The target is an FAA hydrolase family protein from Sphingomonadaceae.

Target sequence: MSELCFELPPSPTLTIEESDKCFPVNRIYCVGKNYAAHAREMGRDEREPPFFFMKPANAAVDAAHPIELEYPPQTSNFHYELELVAVLGAPLRNATQEEAIEAIFGYAVGLDMTRRDLQLEAREKGRPWELGKSFSRSAPIGAIRQAKEWPDSQIVLTVNGEARQESRTSMMLWGVAESLAFLSQFDTLEPGDVLMTGTPAGVGPVTPGDKMVGTISQLRPIEVLITEPNQDR

Starting binder sequence: MSSSSSSSSSSERRRRRRRKEYKLKALMAEHKDLNKQLNYLLEKADDGGDGDVDDDDLEELIEEFANLIKQLAKVFQ

Computed backbone of the complex, before any changes:
């Protein structure tokens, strides 16, 4: 076996409720534009489907207990996006939705933290979104509850006790199993892969001193305090 | 001691002022980005030839503007 020329930083891990074991994070897939503002009354089918992007594994931060998150560099507009998160415990390739459900290890509350100004600039110029979406610590994820399916749930984000996002997970355009089945056509999904399933309306800025609390029904809430940037780095 | 009390009060006032200044800058940036979103939606409707702005996109934008107004009001309390 070849020796490494140096050791990597430890792989990110997430807390699993009622377990001494940790969930190892592999890839993080994210769904964009996956929430309807209103229930579809007229059955319109002509809207564009949701789209996908990624965050690296080292974007994940274990947020099973309250955390502090340093305000990131190179942005004037740092957004929250509260999301239901699903995590995989088995591989998937060209899967049916039933097969995708069976591969799910569990669910958690997560935040798709975004440098909004960089995201919008990239979109305007037709460029990839990595600098807006795919930076270190941009995916705080709460404790994982083991389950194959998660029922329709209220999803609520508060900032300093005031509601900023409030919706239901039934408002997702593509369900968790549908998104995983789709993604499995493009690559073999692996154990440790994470799906951040999209965010409802009400995204907006946070600044140092702001405290976010995210809840999705019976999942353990996520609590994040934004702190000032460390200028000595 | 009164010097100790003054130092603590001065330090608290600086932190409050810095947070307010940070908040105002962030809200100004949000306003700029919301205007970019609005222009994007208007250009998409014109270029696409369908003439319609997606109702979900408009509702999302309106909610973000409303949240901006609420936050600005709180900064000046």
């Amino acid at each position: 076996m070849s020796e490494l020329c140096f050791e990597l930083p430890p792989s990110p891990t997430l807390t699993i409720e009622e377990s001494d074991k940790c969930f190892p994070v592999n890839r993080i897939y994210c769904v964009g534009k996956n929430y309807a503002a209103h229930a579809r009354e007229m059955g319109r089918d002509e809207r564009e489907p949701p789209f996908f992007f990624m965050k690296p594994a080292n974007a994940a931060v274990d947020a099973a207990h309250p955390i502090e998150l340093e305000y990131p560099p190179q942005t004037s507009n740092f957004h929250y996006e509260l999301e239901l998160v699903a995590v995989l415990g088995a591989p998937l390739r060209n899967a049916t939705q039933e097969e995708a459900i069976e591969a799910i290890f569990g669910y958690a509350v997560g935040l798709d933290m975004t440098r909004r100004d960089l995201q919008l600039e990239a979109r305007e110029k037709g460029r990839p979104w990595e600098l807006g979406k795919s930076f270190s610590r941009s995916a705080p994820i709460g404790a994982i509850r083991q389950a194959k399916e998660w029922p329709d749930s209220q999803i609520v984000l508060t900032v300093n006790g005031e509601a900023r996002q409030e919706s239901r997970t039934s408002m997702m355009l593509w369900g968790v199993a549908e998104s995983l089945a789709f993604l499995s056509q493009f690559d073999t999904l692996e154990p440790g892969d994470v799906l951040m399933t999209g965010t409802p309306a009400g995204v907006g800025p946070v600044t140092p001193g702001d405290k976010m609390v995210g809840t999705i029904s019976q999942l353990r809430p996520i609590e994040v305090l934004i702190t000032e940037p460390n200028q000595d780095r | 001691m009164s010097s100790s009390s003054s130092s603590s009060s001065s330090s608290e006032r600086r932190r409050r002022r810095r947070r307010k200044e940070y908040k105002l800058k962030a809200l100004m940036a949000e306003h700029k980005d919301l205007n970019k979103q609005l222009n994007y939606l208007l250009e998409k409707a014109d270029d696409g030839g369908d003439g319609d702005v997606d109702d979900d996109d408009l509702e999302e934008l309106i909610e973000e503007f409303a949240n901006l107004i609420k936050q600005l009001a709180k900064v000046f309390q």

All structures and binding outcomes here are computational predictions, and none has been measured.

Q: In the first trial, does the binder mutation p.Ala26Val leave predicted binding unchanged?

A: No, predicted binding goes down. Ala26, in the binder's first helix, only grazes target Ser76 and Thr207, whereas valine rests against target Pro205 and Thr207. The closer contact does not help, perhaps because a branched side chain fits poorly against this loop. The starting binder remains the working design.

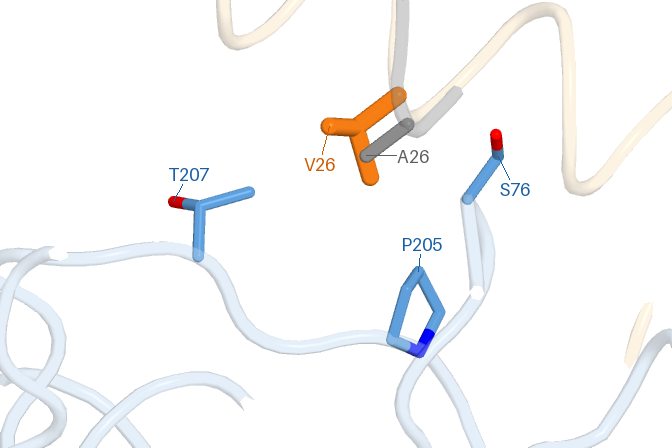
p.Ala26Val near target Ser76, Pro205 and Thr207, with the old side chain gray, the new one orange and target residues blue. Here and below, any dashes link polar atoms that lie close in one sampled model; the text counts only contacts that most of the models share.

Q: Does p.Tyr40Arg gain or lose predicted affinity compared with the working design?

A: Neither; predicted affinity is about the same. Tyr40, further along the first helix, lies against target Arg123, while arginine only brushes target Glu124. Binder Asp54 gains a salt bridge to target Arg47, which may offset the lost ring contact. The mutation is not kept.

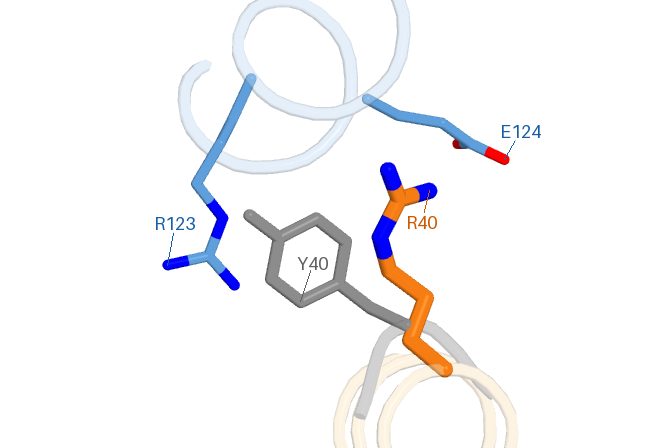
p.Tyr40Arg beside target Arg123 and Glu124.

Q: Is the p.Gln37Ala variant expected to hold onto the target as well as before?

A: No, it is predicted to hold on far less well. Gln37, in the first helix, touches Leu120 and hydrogen-bonds to Arg123 on a target helix. With alanine, the binder cannot be placed reliably, suggesting that this position needs reach and a polar tip. Gln37 stays.

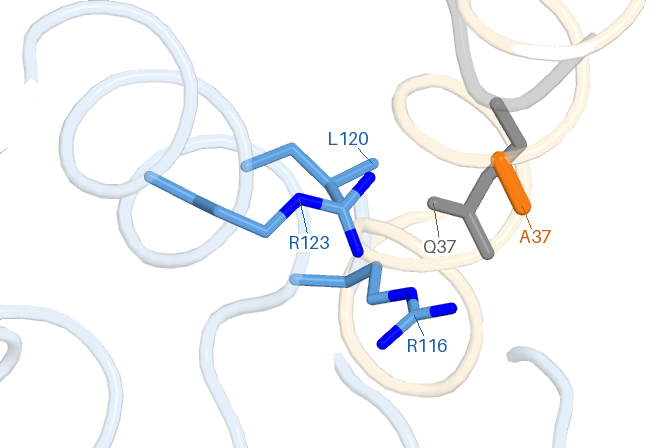
p.Gln37Ala laid onto the earlier design's pose, with target Arg116, Leu120 and Arg123.

Q: Is the p.Gln37Glu variant a stronger predicted binder than the working design?

A: Yes, it is predicted to be stronger. Glutamine's contact with target Leu120 and hydrogen bond to Arg123 give way to salt bridges with target Arg116 and Arg123. Glutamate has the same reach but adds a negative charge, which probably suits these arginines. This variant becomes the working design.

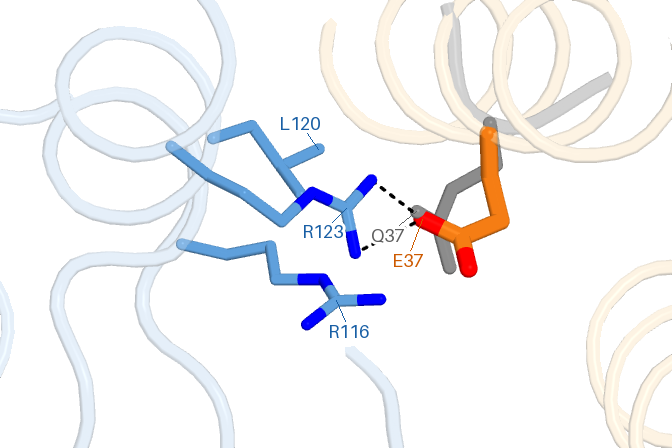
p.Gln37Glu with target Arg116, Leu120 and Arg123.

Q: Could p.Glu30Asn weaken the modelled interaction with the target?

A: Yes, it likely weakens it greatly. From the middle of the first helix, Glu30 hydrogen-bonds to target Asn77 and His79 and leans on Pro205. The shorter, neutral asparagine keeps no consistent contact, and binder Asp56 and Glu59 also lose touch with target Ala37. Glu30, which may anchor the wider interface, is retained.

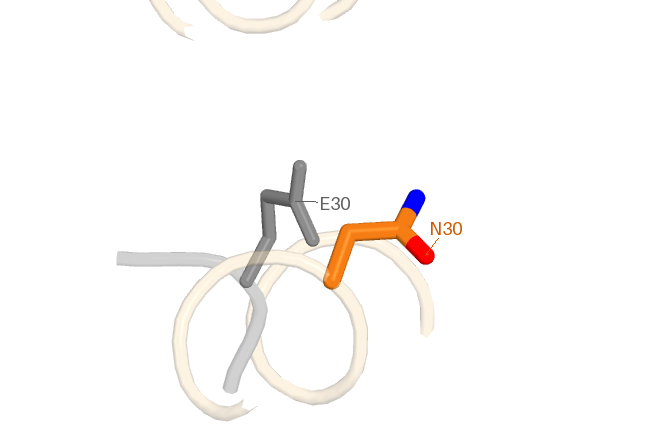
p.Glu30Asn, with the old binder laid onto the new pose and no target residue close enough to draw.

Q: Which prediction fits p.Glu64Leu: stronger binder, weaker binder or no change?

A: A much weaker predicted binder. Glu64, in the second helix, touches target Val203, and leucine touches both Gly202 and Val203. Binder Tyr22 and Ala29 gain contacts too, but binder Glu37 loses its salt bridge to target Arg116, and binder Asp56 and Glu59 lose loop contacts. The added hydrophobic contact apparently cannot make up for these losses, and Glu64 stays.

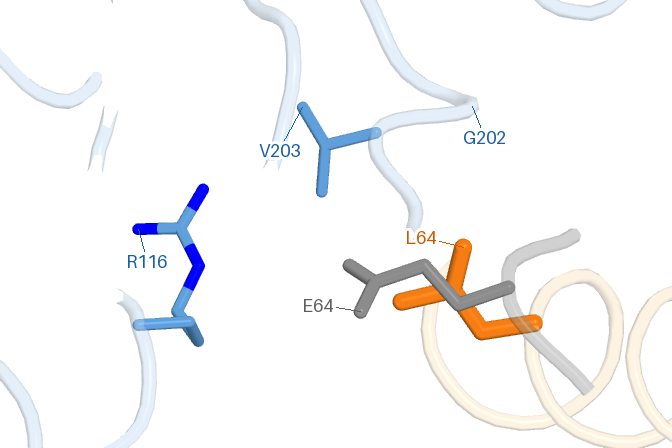
p.Glu64Leu near target Arg116, Gly202 and Val203.

Q: Does p.Ala29Val leave computed binding unchanged?

A: Yes, essentially unchanged. At this first-helix position, alanine and valine both sit against target Ser76, so the extra bulk seems to fit without finding a new partner. Binder Asp56 gains a salt bridge to target Arg40, with no clear benefit. The working design keeps alanine.

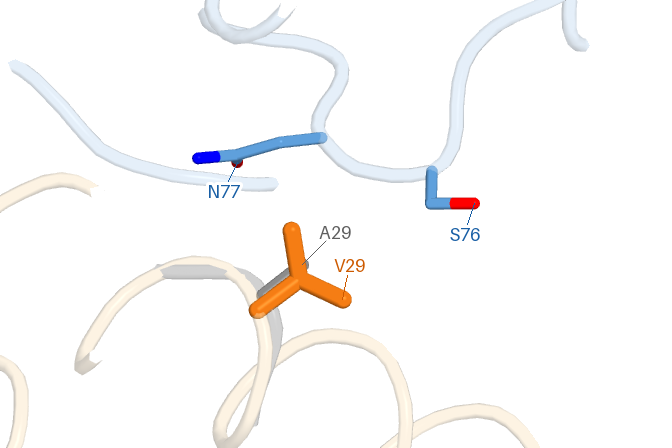
p.Ala29Val beside target Ser76 and Asn77.

Q: Does the p.Glu60Lys variant gain or lose modelled affinity?

A: Neither; modelled affinity is roughly conserved. Glu60, in the second helix, forms salt bridges with target Lys33 and Arg47 and touches Ala201. Lysine instead hydrogen-bonds to the backbone of target Tyr35 and touches Ala37 and Ala201. Those contacts may compensate, even though binder Asp57 loses its bridge to target Arg47 and binder Lys44 comes near the like-charged target Lys33. The mutation is not carried forward.

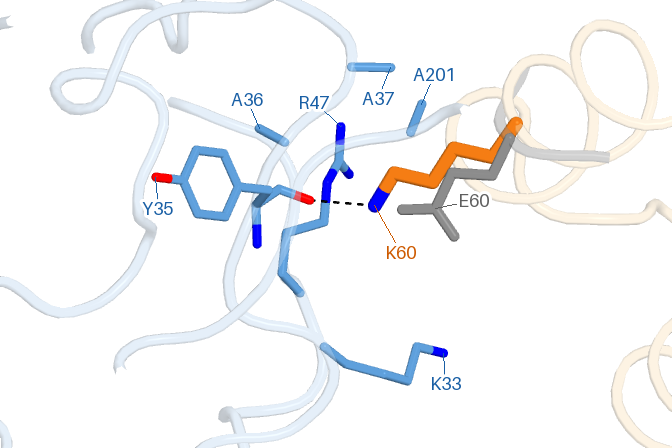
p.Glu60Lys among target Lys33, Tyr35, Ala37, Arg47 and Ala201.

Q: With p.Asp56Lys, is the binder predicted to hold on as well as before?

A: No, its predicted hold is weaker. Asp56, in the second helix, lies against target Ala37 and Arg47. Lysine keeps only the Arg47 contact, and neighbouring binder Asp57 loses its salt bridge to that arginine. A positive charge at this spot probably suits the arginine-bearing loop poorly. Asp56 stays.

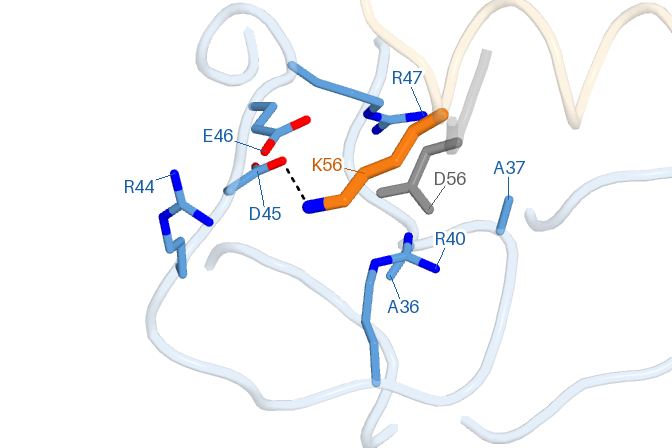
p.Asp56Lys by the target stretch that includes Ala37, Arg40 and Arg47.

Q: Does p.Lys74Ala make a stronger predicted binder than the working design?

A: No, the prediction is about equivalent. Lys74, near the end of the second helix, forms a salt bridge with Glu162 on a target strand, while alanine has no lasting partner. The bridge seems to contribute little, as is common for exposed charge pairs. The working design is unchanged.

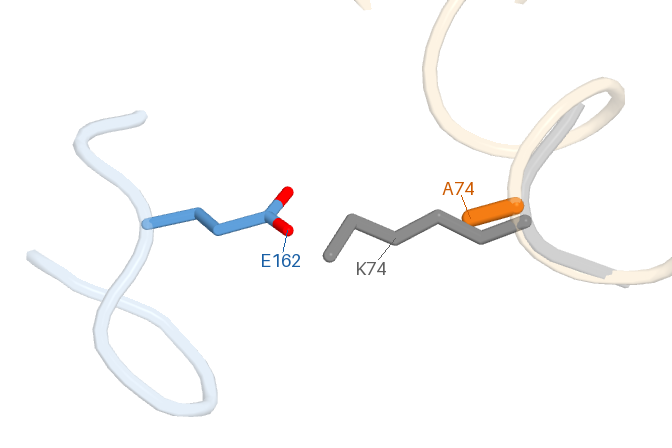
p.Lys74Ala opposite target Glu162.

Q: Could p.Arg19Leu weaken the predicted interaction?

A: Unlikely; it is predicted to strengthen it. Arg19, in the first helix, makes only glancing contact with target Pro208. Leucine settles against target Pro208 and Glu228, and binder Tyr22 gains contact with target Pro229. A compact hydrophobic side chain plausibly fits these proline-bearing loops better than a long charged one. Leu19 joins Glu37 in the working design.

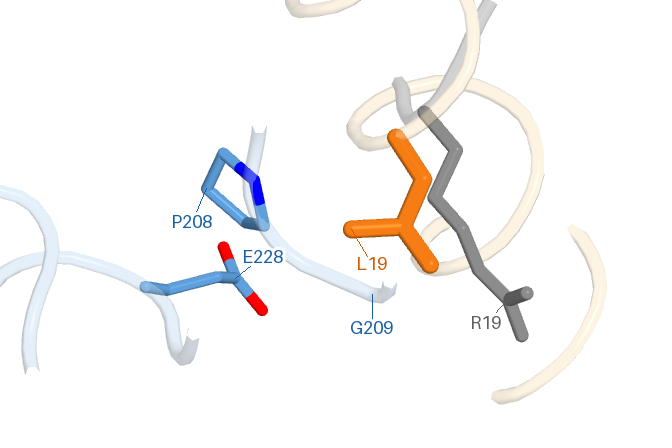
p.Arg19Leu with target Pro208, Gly209 and Glu228.

Q: With Leu19 now in place, does p.Glu30Asn give a stronger predicted binder, a weaker one or no change?

A: A far weaker predicted binder, as before. This time asparagine keeps the hydrogen bonds to target Asn77 and His79 and the contact with Pro205, and also rests against Asn77. The contacts therefore do not explain the drop, though glutamate's charge or length may matter. Glu30 is retained.

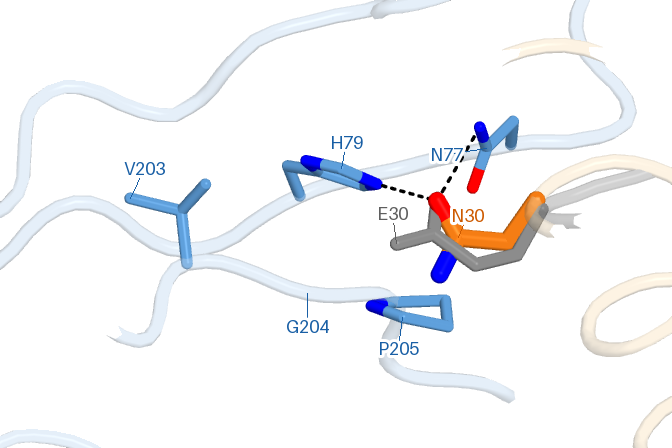
p.Glu30Asn with target Asn77, His79 and Pro205.

Q: Does p.Glu30Val leave modelled binding unchanged?

A: No, modelled binding falls sharply. Valine still touches target Pro205 but cannot make glutamate's hydrogen bonds to Asn77 and His79, and binder Tyr22 loses target Pro229. New salt bridges, from binder Lys36 to target Glu124 and binder Glu64 to target Arg116, do not rescue it. Like asparagine, valine is shorter and uncharged, which suggests that the site prefers a long acid. Glu30 stays.

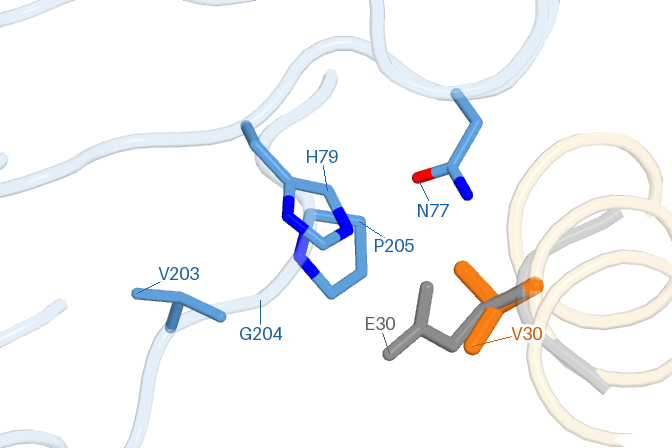
p.Glu30Val with target Asn77, His79 and Pro205.

Q: Is p.Lys23Arg expected to gain or lose affinity?

A: Neither; expected affinity is about the same. From the first helix, both lysine and arginine hydrogen-bond to target Thr207 and form a salt bridge with Asp210. Either long, positive side chain seems to serve, and the working design keeps lysine.

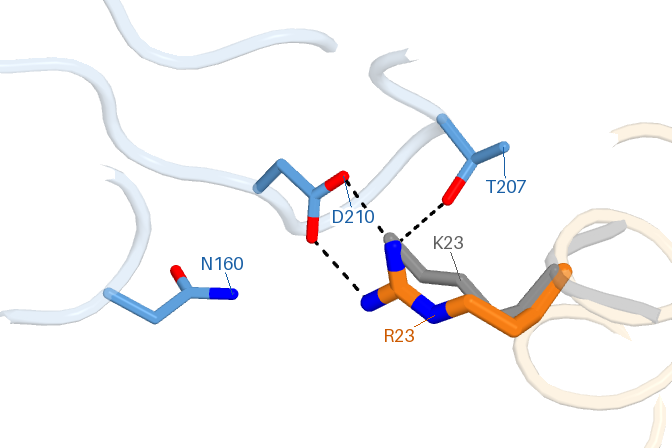
p.Lys23Arg near target Asn160, Thr207 and Asp210.

Q: Is the p.Glu37Phe variant predicted to hold onto the target as well as the working design?

A: No, its predicted hold is much poorer. Glutamate's salt bridges to target Arg116 and Arg123 are forfeited, and no dependable binding arrangement emerges. Aromatic rings can stack against arginine, but here bulk seems no substitute for a polar tip. Glu37 stays.

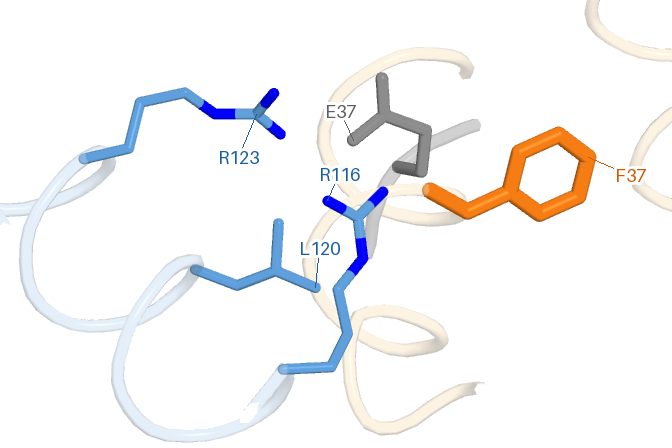
p.Glu37Phe laid onto the earlier design's pose, with target Arg116, Leu120 and Arg123.

Q: Is p.Glu37Asp a stronger binder in the predictions?

A: No, it is predicted to be far weaker. Aspartate keeps the charge but is one carbon shorter, and the bridges to target Arg116 and Arg123 give way to no stable contact. The binder also moves, with its Tyr22 leaving target Glu228 and Pro229 for Tyr71, and its Ala29 leaving target Ser76. Charge appears to help only with enough reach, so Glu37 is kept.

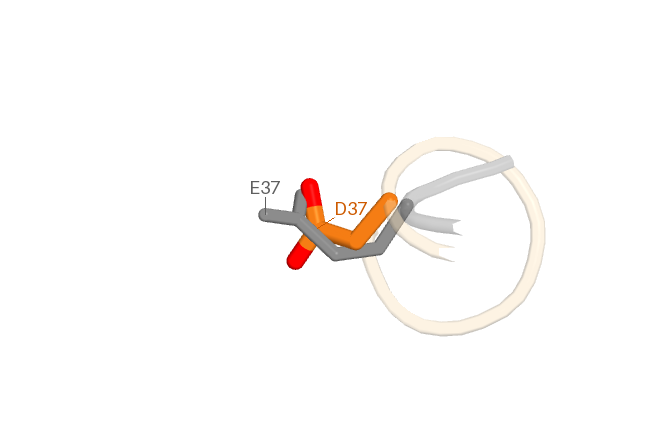
p.Glu37Asp, with the old binder laid onto the new pose and no target residue close enough to draw.

Q: Could p.Asp56Glu weaken computed binding?

A: Unlikely; computed binding stays similar. Like aspartate, glutamate hydrogen-bonds to the backbone of target Ala37 and touches Ala37 and Arg47. It adds a contact with target Ala36 and a salt bridge to Arg47, without a clear gain. Either acid seems acceptable, and Asp56 remains.

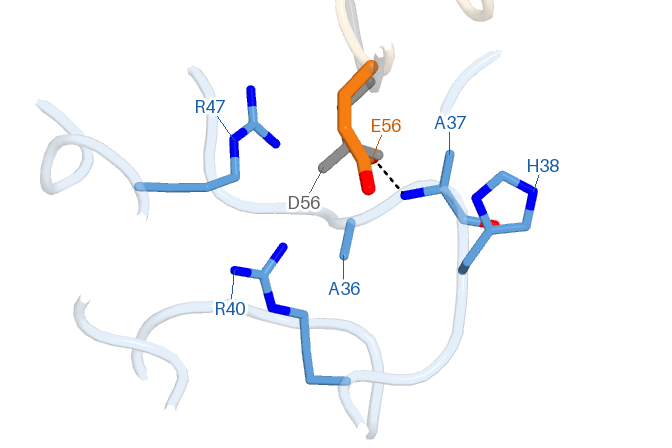
p.Asp56Glu near target Ala36, Ala37 and Arg47.

Q: Where does the prediction put p.Lys25Arg: stronger binder, weaker binder or no change?

A: A much weaker predicted binder. Both side chains merely skim target Ser76 from the first helix, so local contacts do not explain the result. The binder repositions much as it did with p.Glu37Asp: its Tyr22 trades target Glu228 and Pro229 for Tyr71, and its Ala29 loses target Ser76. Lys25 stays.

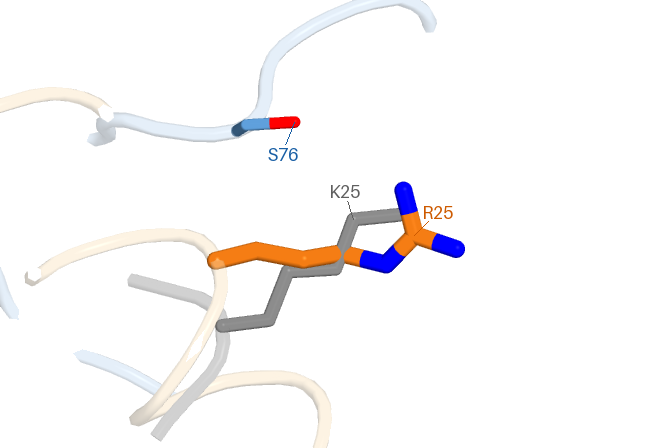
p.Lys25Arg beside target Ser76.

The best design overall carries p.Gln37Glu and p.Arg19Leu. It is predicted to bind far better than the starting binder, with a confidently modelled interface.

Final binder sequence: MSSSSSSSSSSERRRRRRLKEYKLKALMAEHKDLNKELNYLLEKADDGGDGDVDDDDLEELIEEFANLIKQLAKVFQ

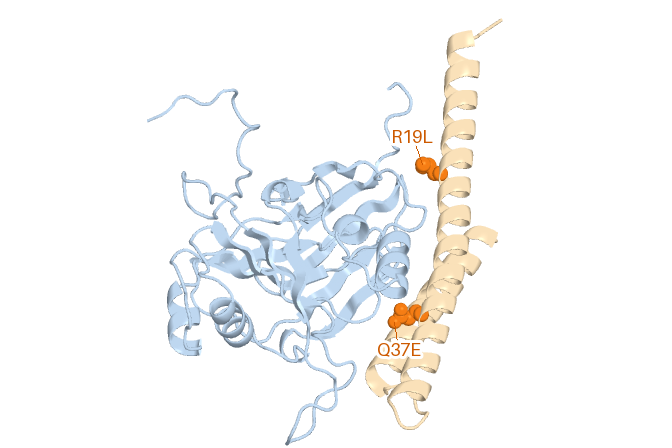
The final complex, with the target pale blue, the binder pale orange and the side chains that differ from the start as orange spheres.

For this target, the predictions favor glutamate at binder position 37, reaching target Arg116 and Arg123, and at position 30, meeting target Asn77 and His79. They also favor leucine at 19, which joins binder Tyr22 against the target loops bearing Pro208 and Pro229. On the second helix, they prefer Glu64 to leucine beside target Val203, and either acid to lysine at 56, near target Arg47.

Binder position 23 accepts lysine or arginine opposite target Asp210, and positions 29, 40, 60 and 74 tolerate the substitutions tried. The predictions argue against shortening either key glutamate, placing an aromatic ring at 37, enlarging Ala26 to valine or replacing Lys25 with arginine. Extra contacts alone do not reliably improve predicted binding, so each mutation is best judged by what happens across the whole interface.